Target, an extracellular protein from Lactiplantibacillus fabifermentans: MLLALLSFTVLWLGLNAPAQAMSNVKTMPASLRGTWYEGMSGHEYSQYKLQKNSSGFKDINRKNKVSNSYKAQVVKKLKGFSGKPKYAVIQKQKNGWYGISYNFANGISQMKRGTYKLKGRKYTVLYRVDLSAVDHQYIQKKIRVNVLFHKRINGVHTTLVSSKGMFK

Starting design, a 73-residue minibinder: MTKKEKERKEFLKNRKEVIKEFLKMIKDNKDEHDKDELVFLFQAFLYNWALRKGLDWTPDQYDEAIEEFKKLL

Modelled complex:
């Protein structure tokens, strides 16, 4: 009894200690999975479809037609660069954040599931930060945090929130 | 020099290089971010930098680089 308790205690403590270590994951984390929307006006919006083994994206134009899209396979290692995202690598980061890097872009899109209150109502959202070599000027002065909603919301456009306190 | 020693030397070189590159990038705006923001920015930069250079770092190596960066804050 005592030996088993001591072994369990040591193992449990060891399993908790480096919980925030950065590591590649095999599949899309459950917390990120779903269909998420940005720029939800009657004009233009983006759709992110995050599934167990894929990261999909669509831009929908003012005529409700797909103007750009990709569906990247989630893999453990990036497999070269191409003209369109074919592969996505996902890295677990601290405090519920994940980095998603594609075999296309120079940067990383970072995402965390959360809630956001808009006009008195709470929504399930993904917070998204894009970090790229081209946009380092914006990252250096002010971090832009986009809100991706779990559903389309009439009259809602691109939504940005303060980065304060989000990275603890 | 052993394989393990060569790999450690190369890791330490890359760790120094990525920290230097990040500090140069944020040089003029470092004081506009709190420590948590700087760590968030660095870990994203570090991951992308290592990925683009084809480095296959372990979680412990990433953690070591992040903790080394934190000492400068």
């Amino acid at each position: 009894m005592l030996l088993a308790l001591l072994s369990f205690t040591v193992l449990w403590l060891g399993l908790n200690a480096p919980a925030q270590a950065m590591s590649n994951v095999k599949t899309m984390p459950a917390s990120l999975r779903g269909t998420w929307y940005e720029g939800m006006s009657g004009h233009e919006y983006s759709q992110y479809k995050l599934q167990k083994n894929s990261s999909g994206f669509k831009d929908i134009n003012r005529k409700n037609k797909v103007s750009n899209s990709y569906k990247a396979q989630v893999v453990k290692k990036l497999k070269g660069f191409s003209g369109k995202p074919k592969y996505a690598v996902i890295q677990k980061q601290k405090n519920g954040w994940y980095g998603i890097s594609y075999n296309f872009a120079n940067g990383i899109s970072q995402m965390k599931r959360g809630t956001y209150k808009l006009k008195g109502r709470k929504y399930t959202v993904l917070y998204r930060v894009d970090l790229s070599a081209v946009d380092h000027q914006y990252i250096q002065k002010k971090i832009r945090v986009n809100v991706l909603f779990h559903k389309r919301i009439n009259g809602v456009h691109t939504t940005l929130v303060s980065s304060k306190g989000m990275f603890k | 020099m052993t394989k393990k020693e060569k790999e450690r030397k190369e890791f330490l070189k890359n760790r120094k290089e990525v920290i230097k590159e990040f500090l140069k990038m944020i040089k003029d705006n470092k004081d506009e971010h709190d420590k948590d923001e700087l760590v968030f920015l660095f870990q994203a930069f570090l991951y992308n930098w290592a990925l683009r250079k084809g480095l296959d770092w372990t979680p412990d190596q990433y953690d070591e680089a992040i903790e080394e960066f934190k000492k400068l804050l």

The target site spans strands carrying V89, Q91, W97, I108, Q110, V129 and L131, bordered by loops that include M22, I139, I143 and F167. The binder lays helix 2 across these strands, with helices 1 and 3 reaching the loops.

All structures and outcomes here come from computation, and no affinity has been measured. Each candidate is compared with the parent, the best design so far.

## Candidate 1

Problem: Binder L41, on helix 2, rests against target L131, I139 and I143. What does L41→E do?

Solution: The candidate is predicted to bind much more weakly, and no reliable complex emerges. Glutamate probably pays heavily for shedding water among hydrocarbon side chains that cannot offset its charge.

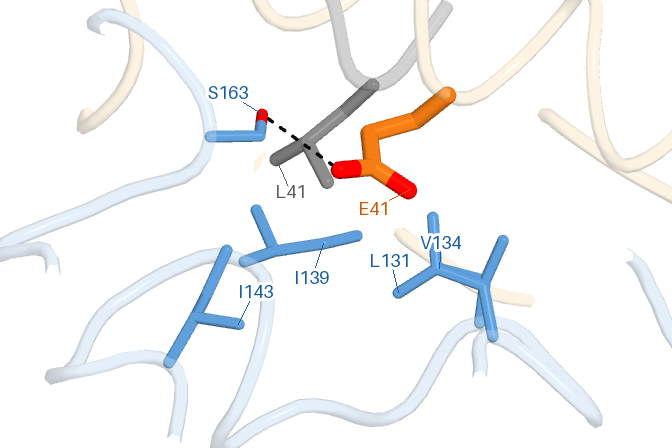
L41→E near target L131, I139 and I143, with the old side chain gray, the new one orange and target residues blue. Only one of the repeated predictions is pictured each time, with dashes for its possible hydrogen bonds; some don't hold up in repeat predictions, and the text doesn't count them.

## Candidate 2

Problem: Farther along helix 2, binder L51 touches target L78. How does L51→F fare?

Solution: This substitution is expected to hurt badly, leaving the binder's placement uncertain. Phenylalanine is also hydrophobic, so its larger, rigid ring may be the difficulty.

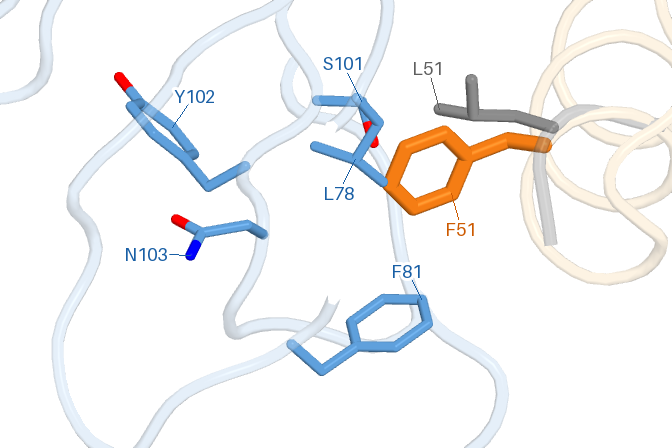
L51→F, overlaid on the parent's pose, near target L78 and F81.

## Candidate 3

Problem: Binder F40, on helix 2, nestles among target W97, Q110, V129 and F167. What follows from F40→I?

Solution: Predicted binding is far weaker, with no dependable docking. Isoleucine is shorter and branches near the backbone, so it probably cannot replace a flat ring among these aromatic neighbors.

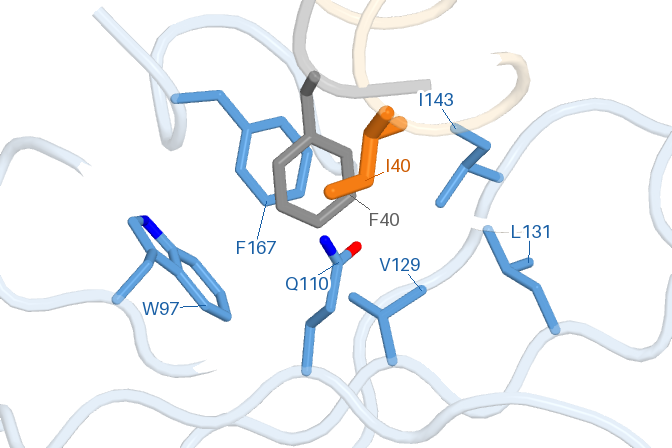
F40→I beside target W97, Q110, V129 and F167.

## Candidate 4

Problem: Binder A44, in the middle of helix 2, faces target Q110. What is the effect of A44→F?

Solution: A large loss in binding is predicted, and the model cannot settle on a complex. The helix likely lies too close to the strands here to admit a ring.

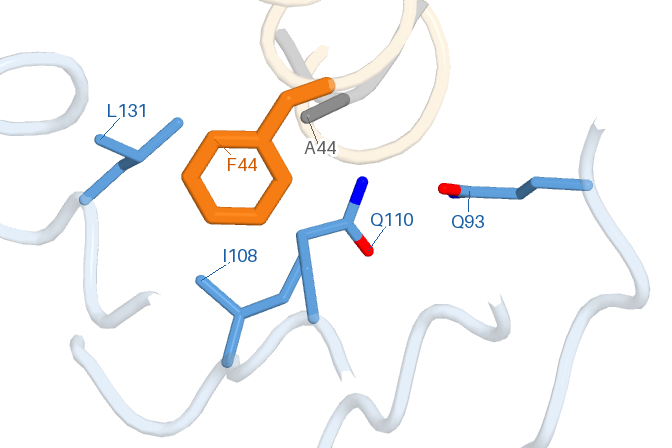
A44→F near target I108 and Q110.

## Candidate 5

Problem: Return to binder L51 and its contact with target L78. What does L51→A do?

Solution: It is expected to hurt, though less than phenylalanine, and the bound arrangement is again uncertain. Alanine may fall short of L78. Together, the two substitutions suggest a preference for a medium-sized side chain.

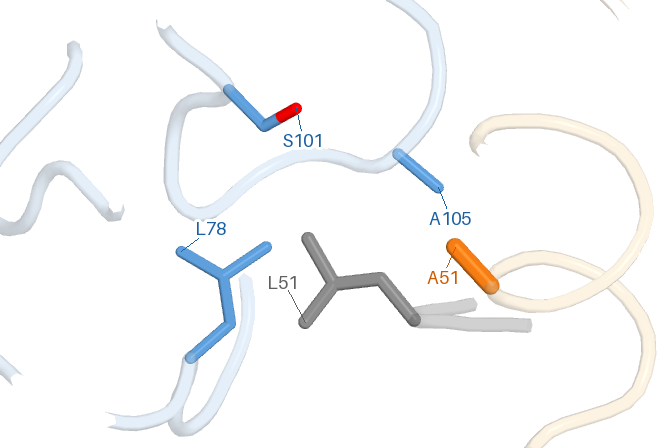
L51→A near target L78 and S101.

## Candidate 6

Problem: On helix 3, binder I66 lies against target M22. How does I66→S compare?

Solution: The candidate is predicted to bind more weakly and lacks a trustworthy pose. Small, polar serine probably gives methionine too little nonpolar surface to lean on.

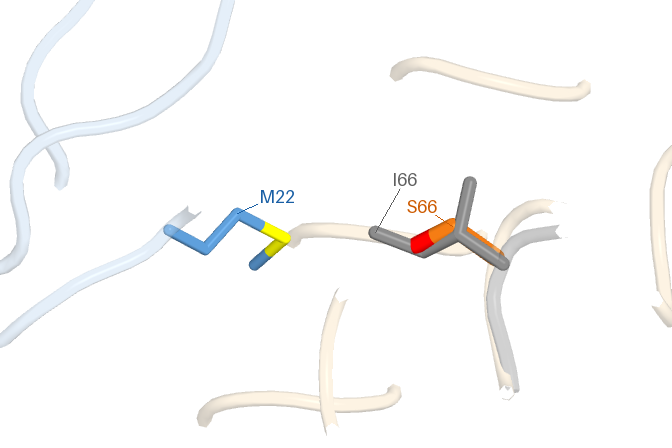
I66→S beside target M22.

## Candidate 7

Problem: Binder P59, near the start of helix 3, touches target S23. What happens with P59→A?

Solution: Tighter binding is predicted, and this candidate becomes the parent. A59 only grazes target A21 and M22, while binder M25 and I26, on helix 1, gain contact with target I139. The local contacts do not explain the gain; removing proline's backbone constraint may let the binder settle differently.

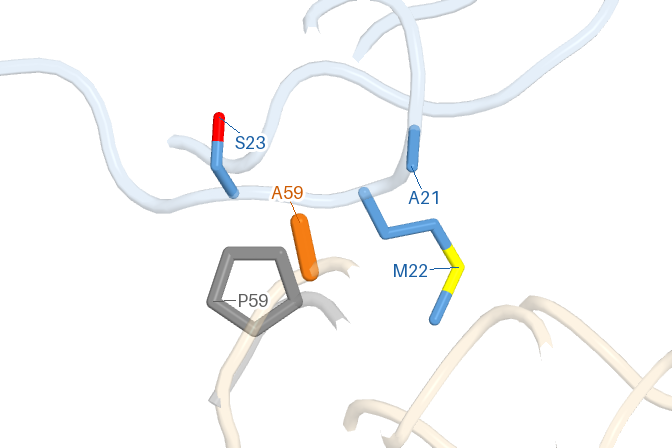
P59→A near target A21, M22 and S23.

## Candidate 8

Problem: Binder F40 occupies the patch formed by target W97, Q110, V129 and F167. What does F40→K do?

Solution: Lysine is expected to hurt severely, and no convincing complex forms. Its charge probably suits this largely nonpolar patch poorly. Since uncharged isoleucine also fares badly, losing the ring may be the shared cause.

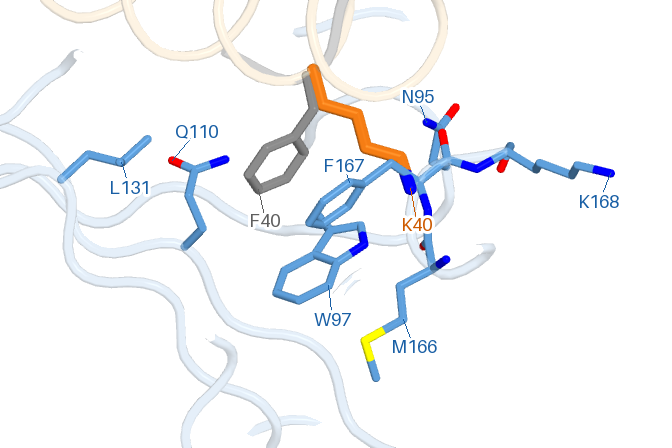
F40→K, overlaid on the parent's pose, near target W97, Q110 and F167.

## Candidate 9

Problem: Binder E37, on helix 2, hydrogen-bonds to target S163 and lies along I143 and F167. What follows from E37→R?

Solution: The model predicts much weaker binding and cannot place the binder reliably. Arginine cannot accept a hydrogen bond as glutamate does, and it brings bulk and positive charge toward a lysine-rich region. Any of these could contribute.

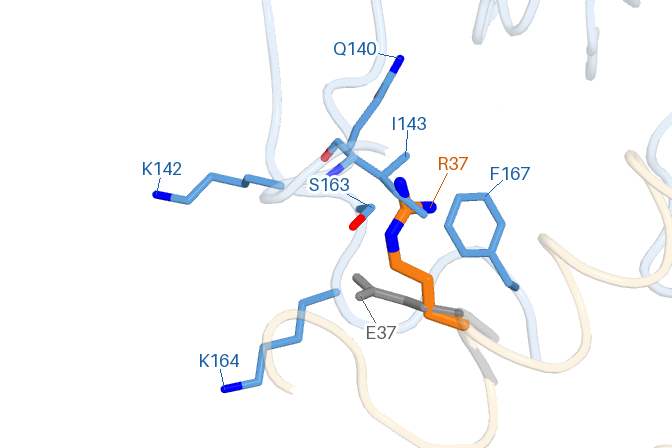
E37→R, overlaid on the parent's pose, near target I143, S163 and F167.

## Candidate 10

Problem: Binder Y47, on helix 2, hydrogen-bonds to target N24 and touches Q91 and I108. How does Y47→M fare?

Solution: This candidate is predicted to bind more tightly and takes over as parent. M47 gives up N24 but contacts target V89, I90, Q91, G99 and I108. Backbone-mediated hydrogen bonds also appear, from binder F40 to target Q110 and from binder Q43 to target Q93 and K94. Flexible methionine seems to fit the strand surface, letting helix 2 sit more snugly.

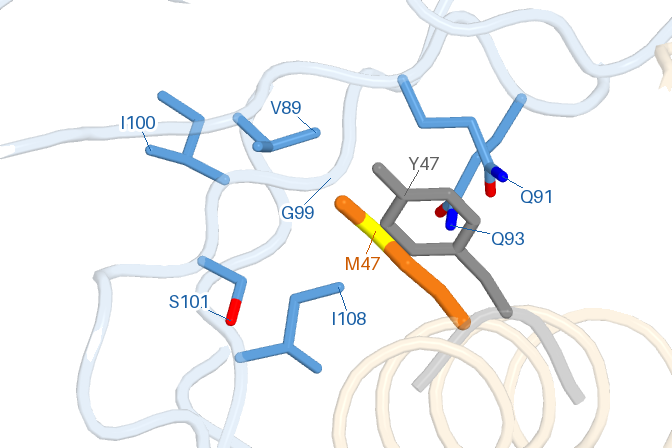
Y47→M among target V89, Q91, G99 and I108.

## Candidate 11

Problem: Binder Q43, on helix 2, touches target M22, Q93 and K94. Its backbone hydrogen-bonds to Q93, and its side chain to the K94 backbone. What does Q43→M do?

Solution: The substitution is expected to hurt. M43 keeps the same neighbors but neither hydrogen bond. Binder R52 gains a bond to target N106, while binder H33 and N48 lose contacts. Similar length apparently cannot make up for the missing amide.

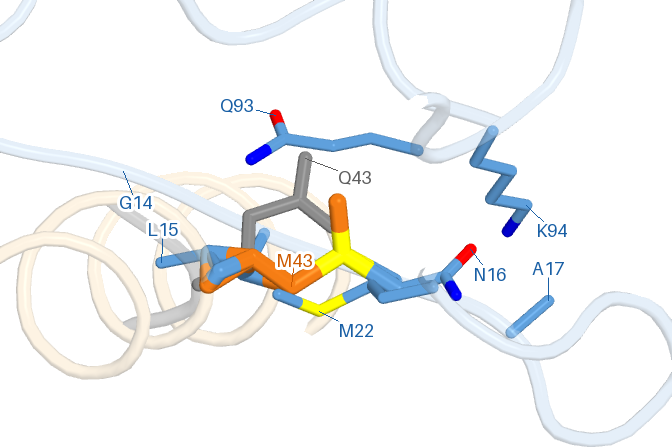
Q43→M beside target M22, Q93 and K94.

## Candidate 12

Problem: Binder N48, on helix 2, touches target G107 and hydrogen-bonds to its backbone. What is the effect of N48→Q?

Solution: Predicted binding is essentially unchanged, so the parent stays. Q48 bonds instead to target S101 and the A105 backbone. The longer amide seems to trade one polar arrangement for an equivalent one.

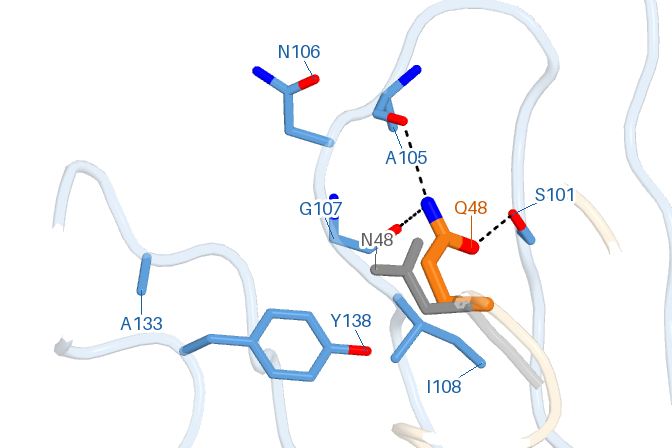
N48→Q near target S101, A105 and G107.

## Candidate 13

Problem: Binder D63, on helix 3, touches target A21 and hydrogen-bonds to the M22 backbone. What happens with D63→E?

Solution: It is expected to help, and the candidate becomes the parent. E63 forms a salt bridge with target K94, probably because the extra methylene brings its charge within reach. Binder A59 and D60 also engage target Q20, although binder Q43 loses touch with target M22.

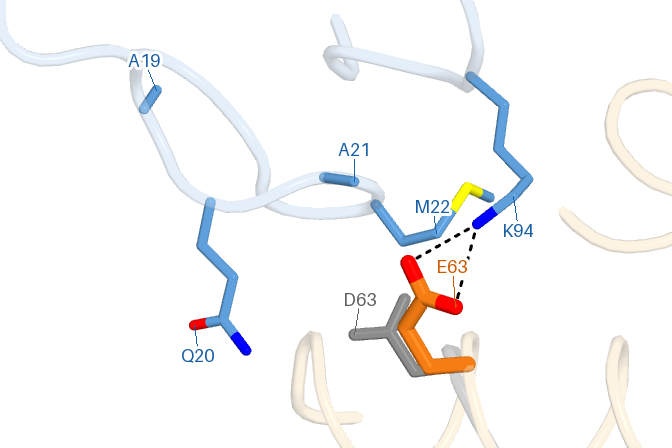
D63→E near target A21, M22 and K94.

## Candidate 14

Problem: Binder M47 lies against target V89, Q91, G99 and I108. What does M47→Y, restoring the original residue, do in this parent?

Solution: The candidate is predicted to bind far more weakly. Y47 touches target Q91, S101 and I108 but misses V89 and G99. The backbone-mediated bonds that arrived with methionine disappear, despite new contacts at binder Q43 and L51. This supports the idea that the ring hinders close seating of helix 2.

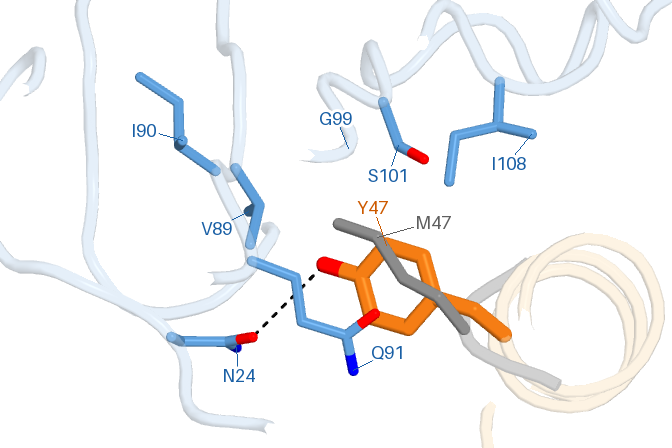
M47→Y among target V89, Q91, S101 and I108.

## Candidate 15

Problem: Binder I26, on helix 1, only brushes target I139. How does I26→A compare?

Solution: No appreciable change in binding is predicted, and the parent is retained. A26 still contacts target I139, with small rearrangements elsewhere. Isoleucine's bulk appears to add little at this edge.

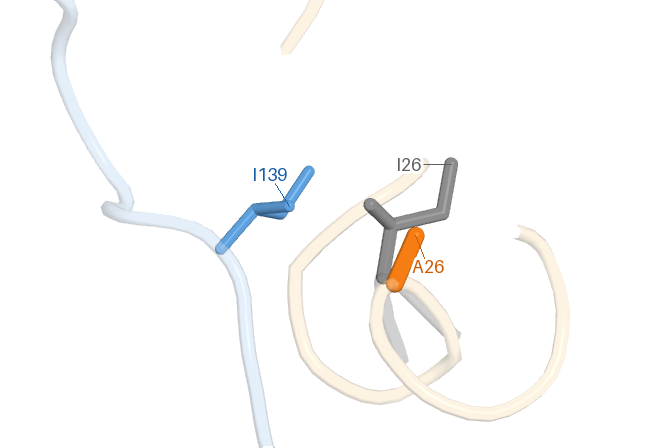
I26→A beside target I139.

## Candidate 16

Problem: Binder I66, on helix 3, now touches target M22 and K94. What follows from I66→L?

Solution: The two designs are predicted to bind about equally, so the parent stands. L66 keeps both contacts. Taken with serine's result, this suggests that nonpolar bulk matters more here than branching.

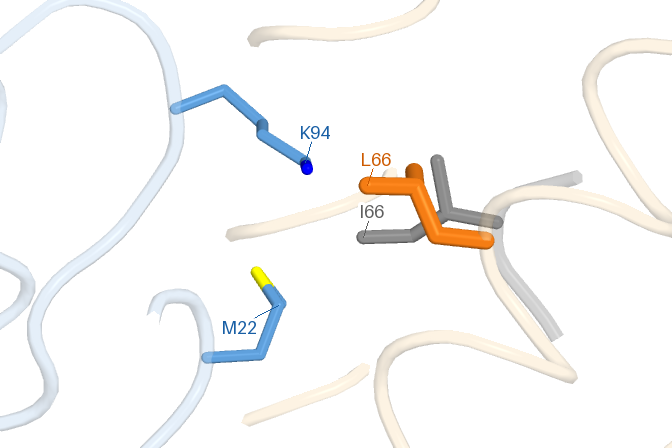
I66→L beside target M22 and K94.

## The final design

The best design is candidate 13, carrying Y47→M/P59→A/D63→E: MTKKEKERKEFLKNRKEVIKEFLKMIKDNKDEHDKDELVFLFQAFLMNWALRKGLDWTADQYEEAIEEFKKLL

Its interface is modelled with confidence, and it is predicted to bind much more tightly than the starting design.

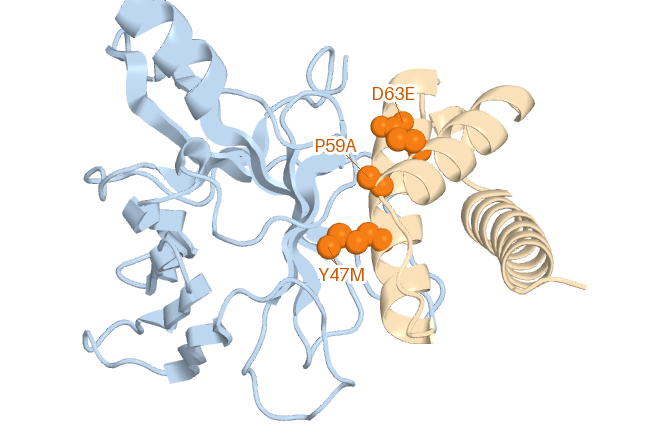
The final complex, with the target pale blue, the binder pale orange and side chains that differ from the start shown as orange spheres.

## What the target wants

The predictions favor a closely fitted helix 2. Its core needs an aromatic ring at binder position 40 against target W97 and F167, a nonpolar residue at 41 against L131 and I143, and a small one at 44. Flexible methionine suits binder position 47, over target V89 and G99, and leucine suits 51.

Around that core, the predictions favor polar groups that reach a partner: binder E37 for target S163, binder Q43 for the target K94 backbone, and binder E63 for the K94 side chain. On helix 3, alanine is preferred to proline at 59, and 66 takes isoleucine or leucine against target M22. Binder position 48 accepts either amide, and 26 tolerates alanine.

The substitutions to avoid, by these predictions, are charges at 40 or 41, arginine at 37, aromatic rings at 44, 47 or 51, loss of the amide at 43, and smaller side chains at 40, 51 or 66.